User: The target is an MBL fold metallo-hydrolase from Bacillota. What is its binding site like?

Target sequence: METYCIPIKHANCYLVQINDFYIAIDAGWPGYIHEYVESLKSYNIRPERIKYLIVTHFHPDHAGLVENIKKFGTCFILFDHQIPYIQVMEKMIRSDRFYLPLDMNSNVVLNTDESKSFFKENNIPAQVIKTIGHSDDSISVVFKDGSAFIGDLHSPNLIMEDDYKSKQSWCDLKLKGARIIYPAHGNSYRLEV

Starting minibinder: MTEEKRKTAAEQTGNLLYMTFMAIMFNLVKKHGDIPTDEQVAKALKEYAEKAKRHYKLVLKSN

Structure prediction before any mutation:
């Protein structure tokens, strides 16, 4: 599967090509939809081909453009355990005049256990798992080819010994077949065997 | 330390600080229900200071 990186300031957004459409993972900062579109143009990707959007967690640098991207016709897949964190983020950035508040009535709401069957019904070889440690709403998207989009989960070499949440998240990622890691900050890397 | 390792360590340090600050501020809003006061921010940063030294050691050890 081909993966495209759209950096919005300090945060990497991603597109994963699935046949004739794309899955977007993360949505950058509020106010940067023009940079997002310019990156799509540089890859020769039409915005209406972005079929699904998932955000790894509801920090402002990862969920800032969700409503802007939905205007392309994109289906936002919202995980139910993340819902309380939307209100927190929106309070944090309520003075940002470029932020479009999330419309709660126009999303596909799933739990993470439903993600594998939902994607299978849509010919997407992926699943979503909870990978907490950075935030309690953090998720990762893991593809069958071993590509994993982990948001802000710290790389294994940067996890403190008493960070049991991050350690467990890495155990779960490896169990689900993660091999090539796409972080939201910094460069992609391979897991050591 | 080579120039490549120095650039990598600087980038990792910057990313670590960025992610940590965002998490601290988000968690303060979550805990207090609104934008935190200066005292609440100061307390959270003091609590992080002990972790900051351990994080920096991990960055150095990794490069």
């Amino acid at each position: 599967m081909e993966t495209y990186c759209i950096p919005i300031k300090h945060a990497n957004c991603y597109l994963v090509q699935i046949n004739d459409f794309y899955i977007a993972i993360d949505a950058g900062w509020p106010g940067y939809i023009h940079e997002y579109v310019e990156s799509l143009k540089s890859y020769n990707i039409r915005p209406e081909r972005i079929k699904y959007l998932i955000v790894t967690h509801f920090h402002p640098d990862h969920a800032g453009l969700v409503e802007n991207i939905k205007k392309f016709g994109t289906c936002f897949i919202l995980f139910d355990h993340q819902i309380p964190y939307i209100q927190v983020m929106e309070k944090m950035i309520r003075s940002d005049r470029f932020y479009l508040p999330l419309d709660m009535n126009s999303n596909v709401v799933l739990n993470t256990d439903e993600s594998k069957s939902f994607f299978k019904e849509n010919n997407i070889p992926a699943q979503v798992i909870k990978t907490i440690g950075h935030s309690d709403d953090s998720i990762s998207v893991v593809f069958k080819d071993g590509s994993a989009f982990i948001g802000d989960l710290h790389s294994p070499n940067l996890i403190m010994e008493d960070d049991y949440k991050s350690k467990q998240s890495w155990c779960d990622l490896k169990l689900k077949g993660a091999r090539i890691i796409y972080p939201a900050h910094g460069n992609s890397y391979r897991l050591e065997v | 330390m080579t120039e490549e390792k120095r650039k990598t360590a600087a980038e990792q340090t910057g990313n670590l600080l960025y992610m940590t600050f965002m998490a601290i501020m988000f968690n303060l809003v979550k805990k207090h229900g609104d934008i935190p006061t200066d005292e609440q921010v100061a307390k959270a940063l003091k609590e992080y200071a002990e972790k900051a030294k351990r994080h920096y050691k991990l960055v150095l050890k990794s490069n």

Model: The site is mostly loops. The binder's first helix meets a histidine-rich area around target Asp61, Asp152 and His185, plus a hydrophobic helical patch at Val88 and Met92. Its second helix lies against target Leu158 and Met160. All structures and outcomes here are computed predictions, untested by experiment.

User: The first round swaps in G33W and R54W. Gly33's backbone hydrogen-bonds to target Lys91, while Arg54 touches target Met160 and forms a salt bridge with Asp162. What happens?

Model: Predicted affinity is about the same, so the parent sequence, the best design so far, stays. Trp33 contacts target Gln87, Val88 and Lys91, and Trp54 keeps Met160. Added packing may offset the lost polar interactions.

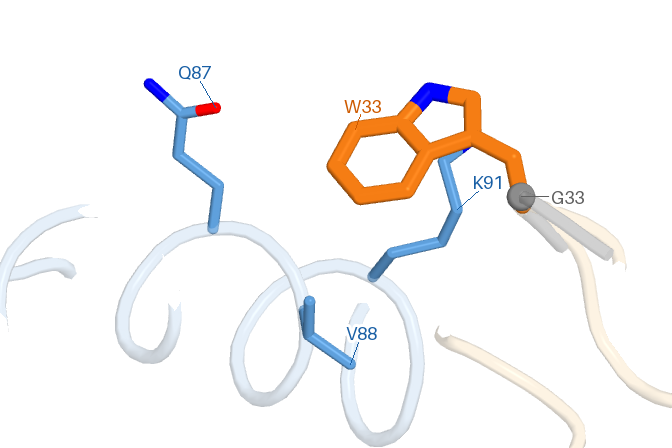
G33W beside target Gln87, Val88 and Lys91, with the old residue gray, the new orange and the target's residues blue. These views use one predicted model apiece and draw its polar contacts as dashes; the text counts only contacts that most of the models share.

User: What about M19L with S62P? Met19 rests against target Asp152 and His185; Ser62 hydrogen-bonds to target Asn157.

Model: This is a far poorer predicted binder. Leu19 adds target His134 and His154, but Pro62 has no lasting contact. Proline may disturb the helix end, though neither swap is isolated.

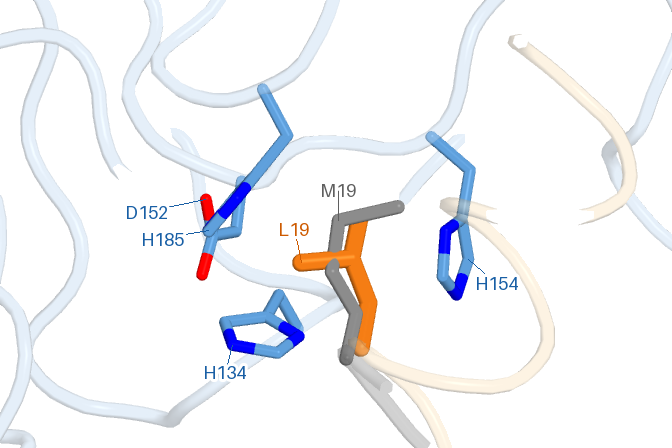
M19L among target His134, Asp152, His154 and His185.

User: And D34P with H55F? Asp34 forms a salt bridge with target Arg94, and His55 touches target Met160.

Model: The variant is predicted to bind more tightly and becomes the parent sequence. Pro34 meets target Lys91 and Arg94, Phe55 spans target His154 and Met160, and binder Gln12 and Leu16 now reach target Leu158. Broader nonpolar packing probably outweighs the lost salt bridge, with either swap potentially responsible.

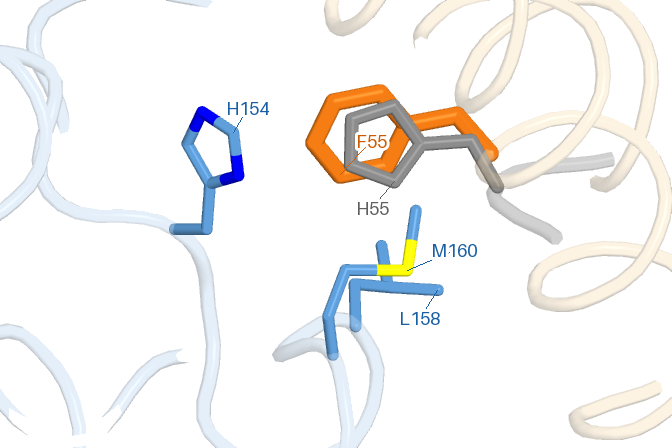
H55F near target His154, Leu158 and Met160.

User: How do Q12F and L58I fare? Gln12 touches target Leu158; Leu58 covers target Leu158, Ile159 and Met160.

Model: Predicted affinity is lower. Phe12 finds no stable partner and Ile58 loses target Ile159, suggesting thinner coverage of this loop.

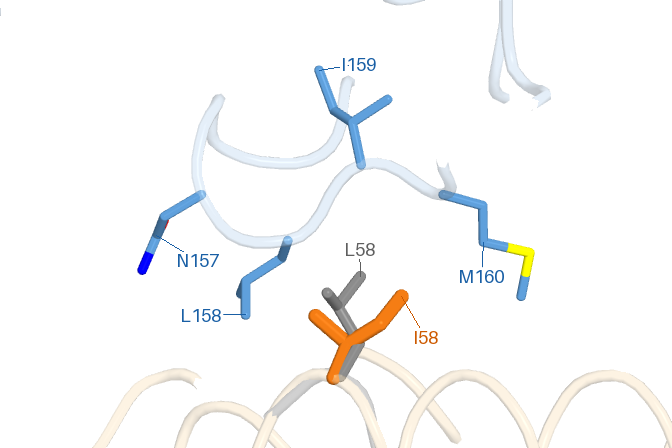
L58I beside target Leu158, Ile159 and Met160.

User: Suppose that same leucine changes through L58F, alongside V59A? Val59 only grazes target Leu158.

Model: The pair is computed to be unfavorable. Both positions keep their partners, while binder Met19 loses target His154. The local contacts offer no clear explanation.

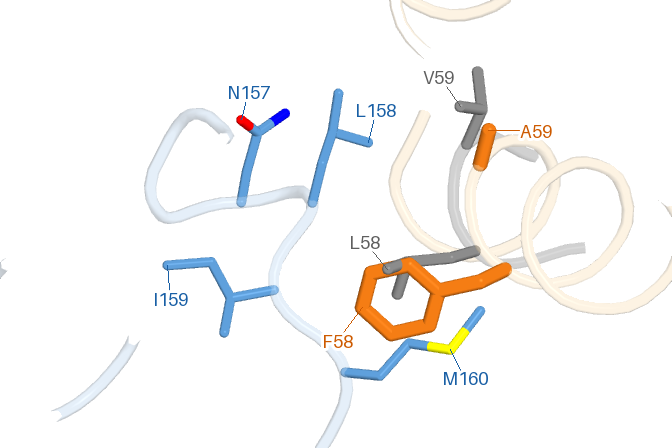
L58F and V59A near target Leu158, Ile159 and Met160.

User: What about L16D and S62G? Leu16 lies against target His154 and Leu158; Ser62 hydrogen-bonds to target Asn157's backbone.

Model: This design is predicted to bind more weakly. Asp16 gains hydrogen bonds to target His154 and Ser155, but Gly62 loses contact. Placing a charge beside leucine may be costly, and glycine may loosen the helix.

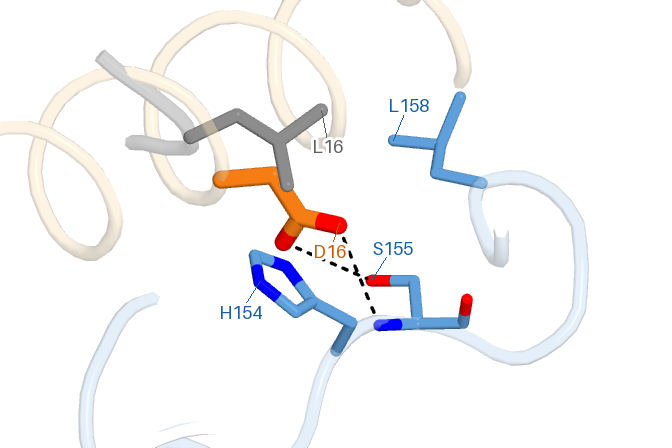
L16D with target His154, Ser155 and Leu158.

User: And Y18P with K30A? Tyr18 hydrogen-bonds to target Asp61 and touches His185; Lys30 hydrogen-bonds to target Tyr85 and touches Val88.

Model: Predicted affinity is much lower. The binder cannot be placed reliably, so its contacts are unknown. Proline inside the first helix plausibly disrupts it.

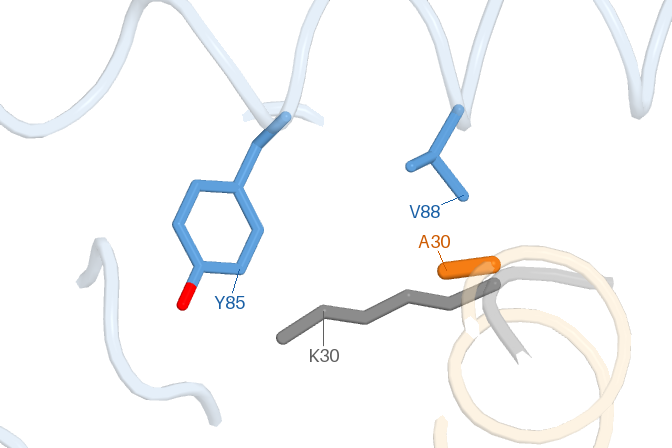
K30A near target Tyr85 and Val88, with the variant superimposed on the parent's pose.

User: What if that tyrosine changes through Y18H, with M19I? Met19 currently contacts target His134, Asp152, His154 and His185.

Model: The pair is computed to be roughly neutral and is not kept. His18 preserves the hydrogen bond to target Asp61, and Ile19 retains every partner except His154, which may be enough.

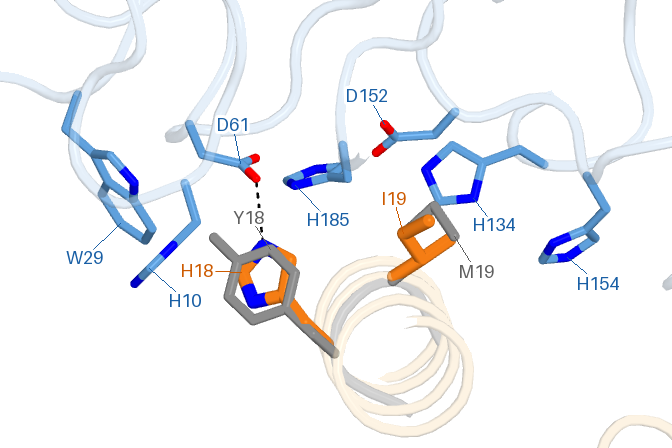
Y18H and M19I among target Asp61, His134, Asp152 and His185.

User: How about M22R with V59A? Met22 sits against target Trp29 and Pro60, while Val59 brushes target Leu158.

Model: That makes a poorer predicted binder. Ala59 still brushes its partner, but Arg22 loses target Pro60 and binder Phe26 loses target Met92. Charge may suit this nonpolar patch poorly, although V59A, now in two losing pairs, could contribute.

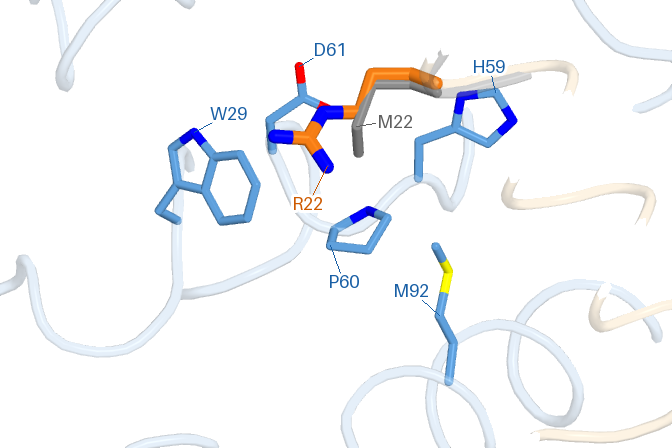
M22R near target Trp29, Pro60 and Met92.

User: And P34E with L58S? Pro34 touches target Lys91 and Arg94; Leu58 covers target Leu158 through Met160.

Model: The variant is predicted to bind far more weakly. Neither new residue holds a contact, and binder Leu16 and Arg54 lose packing too. Lost hydrophobic anchoring is a likely reason.

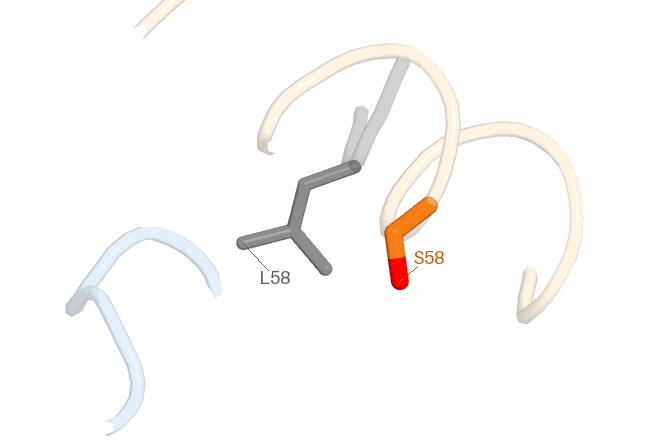
L58S with the old binder superimposed on the new pose and no target residue close enough to draw.

User: What do Y18F and I35G do? Tyr18 has its hydrogen bond to target Asp61; Ile35 scarcely reaches target Arg94.

Model: Predicted affinity is essentially unchanged, and the parent sequence stays. Phe18 lies against target Trp29, Asp61 and His185, while Gly35 has no persistent partner. Ring packing seems able to replace the hydrogen bond.

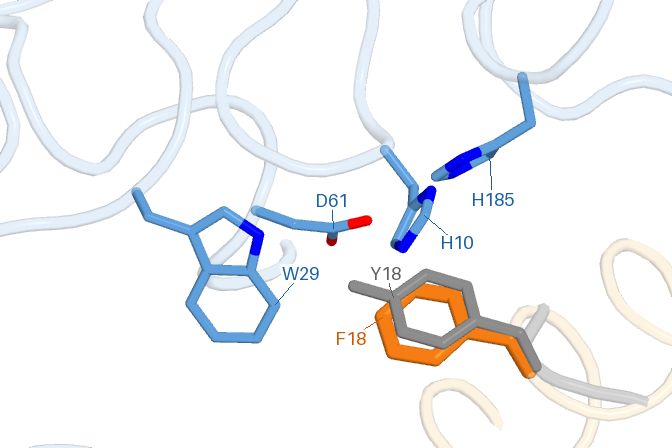
Y18F among target His10, Trp29, Asp61 and His185.

User: What about a round with L58I and S62A? Leu58 spans target Leu158 through Met160, and Ser62 bonds to target Asn157's backbone.

Model: This is a better predicted binder, and it becomes the parent sequence. Ile58 holds target Leu158 and Met160, Ala62 skims target Asn157 and Leu158, and binder Lys51 gains target Met160. Since L58I also appears in a losing pair, alanine's preference for helices may matter, but its effect is not isolated.

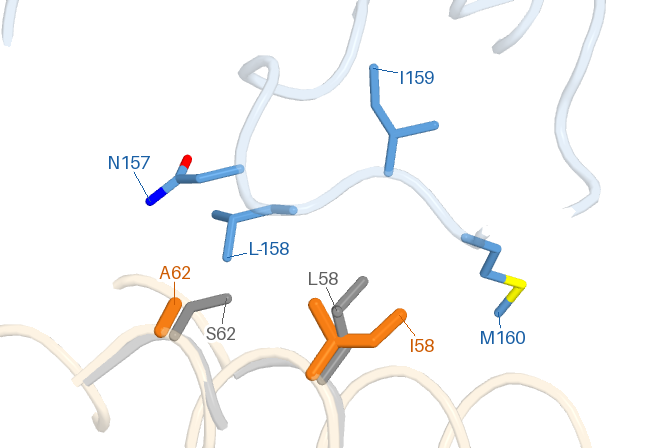
L58I and S62A beside target Asn157, Leu158 and Met160.

User: And M19I with V29M? Met19 contacts target Asp152 and its neighboring histidines; Val29 touches target Lys91 and Met92.

Model: Together they are computed to be strongly unfavorable. Ile19 keeps the same partners, while Met29 loses target Lys91. M19I is tolerated in an earlier pairing, so the bulkier Met29 is suspect, though the contacts hardly explain so large a drop.

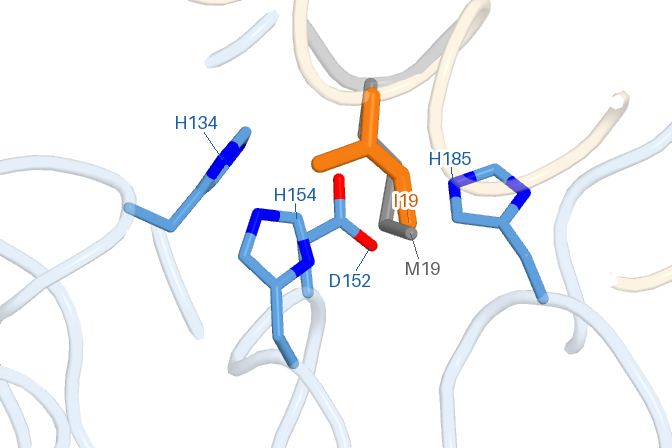
M19I among target His134, Asp152, His154 and His185.

User: Suppose that methionine changes through M19N, with N15H? Asn15 hydrogen-bonds to target His10 and touches His185.

Model: Predicted affinity is lower. His15 keeps only target His185; Asn19 hydrogen-bonds to that histidine but loses target His154. The new bond may not repay the lost bond and packing.

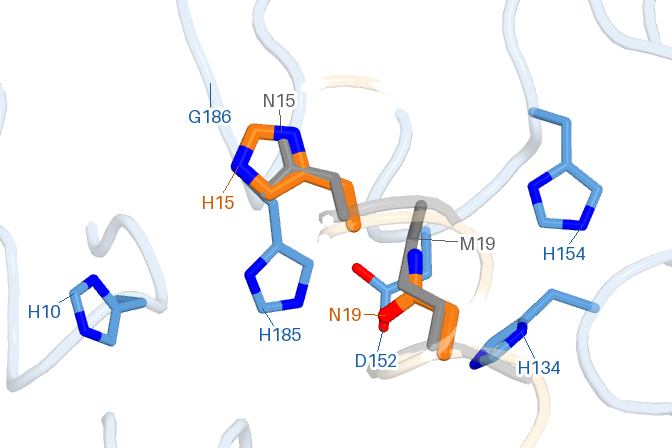
N15H and M19N near target His10, Asp152, His154 and His185.

User: How about M19E there, plus F26M? Phe26 nestles among target His59, Tyr85, Val88, Met89 and Met92.

Model: The result is a much poorer predicted binder. Glu19 hydrogen-bonds to target His154 but sits near negatively charged Asp152, while Met26 trades target Tyr85 for Pro60. Both charge repulsion and the missing ring could contribute.

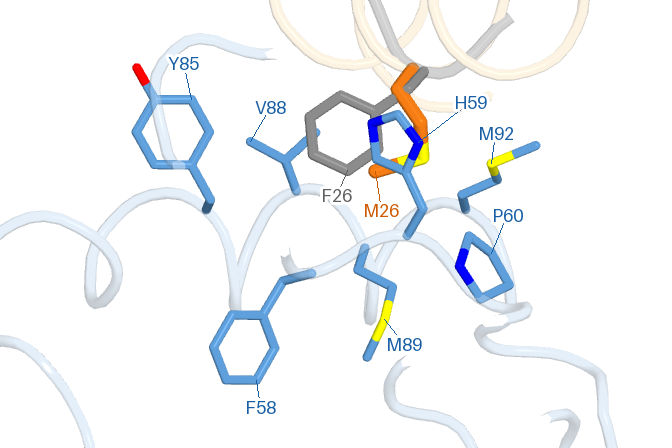
F26M among target His59, Pro60, Tyr85, Val88, Met89 and Met92.

User: And M19Q at that histidine-lined spot, with P34W? Pro34 rests on target Arg94.

Model: This variant is predicted to bind more weakly. Gln19 hydrogen-bonds to target His154 but loses His134, and Trp34 makes no sustained contact. Again, a polar bond apparently fails to make up for lost packing.

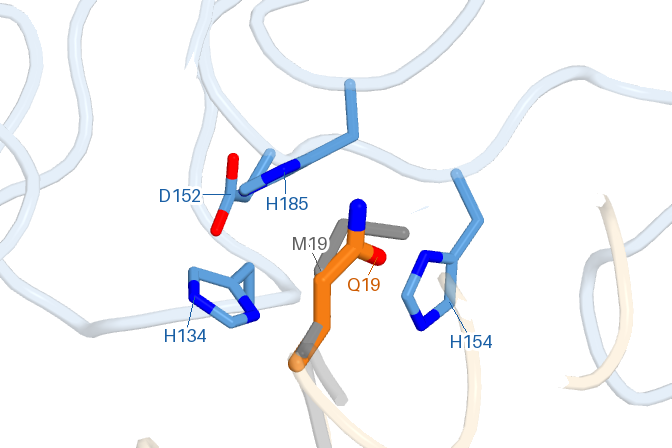
M19Q beside target His134, Asp152, His154 and His185.

User: Which design is best overall?

Model: The one carrying D34P, H55F, L58I and S62A. Its predicted affinity is higher than the starting design's, and its interface is modelled confidently.

Final sequence: MTEEKRKTAAEQTGNLLYMTFMAIMFNLVKKHGPIPTDEQVAKALKEYAEKAKRFYKIVLKAN

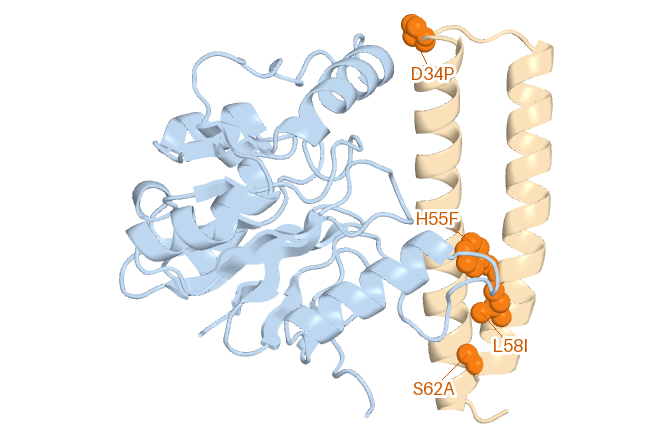
The final complex, with the target pale blue, the binder pale orange and changed side chains as orange spheres.

User: So what does this target want from a binder?

Model: The predictions favor nonpolar packing from intact helices, though paired swaps leave individual preferences tentative.

On the binder's first helix, they favor a ring at position 18 beside target Asp61, methionine at 19 among the target histidines, and methionine at 22 against target Trp29 and Pro60. Binder Phe26 and Val29 cover the patch around target Met92, while binder Asn15 and Lys30 supply hydrogen bonds.

The target stretch from His154 to Met160 appears to prefer hydrophobic partners: binder Leu16, Phe55 and an aliphatic residue at 58. Proline fits the binder's loop at 34, and alanine its helix end at 62.

The predictions argue against proline within helices, charge at binder positions 16, 19 or 22, polar replacements at 19 or 58, and extra bulk at 29.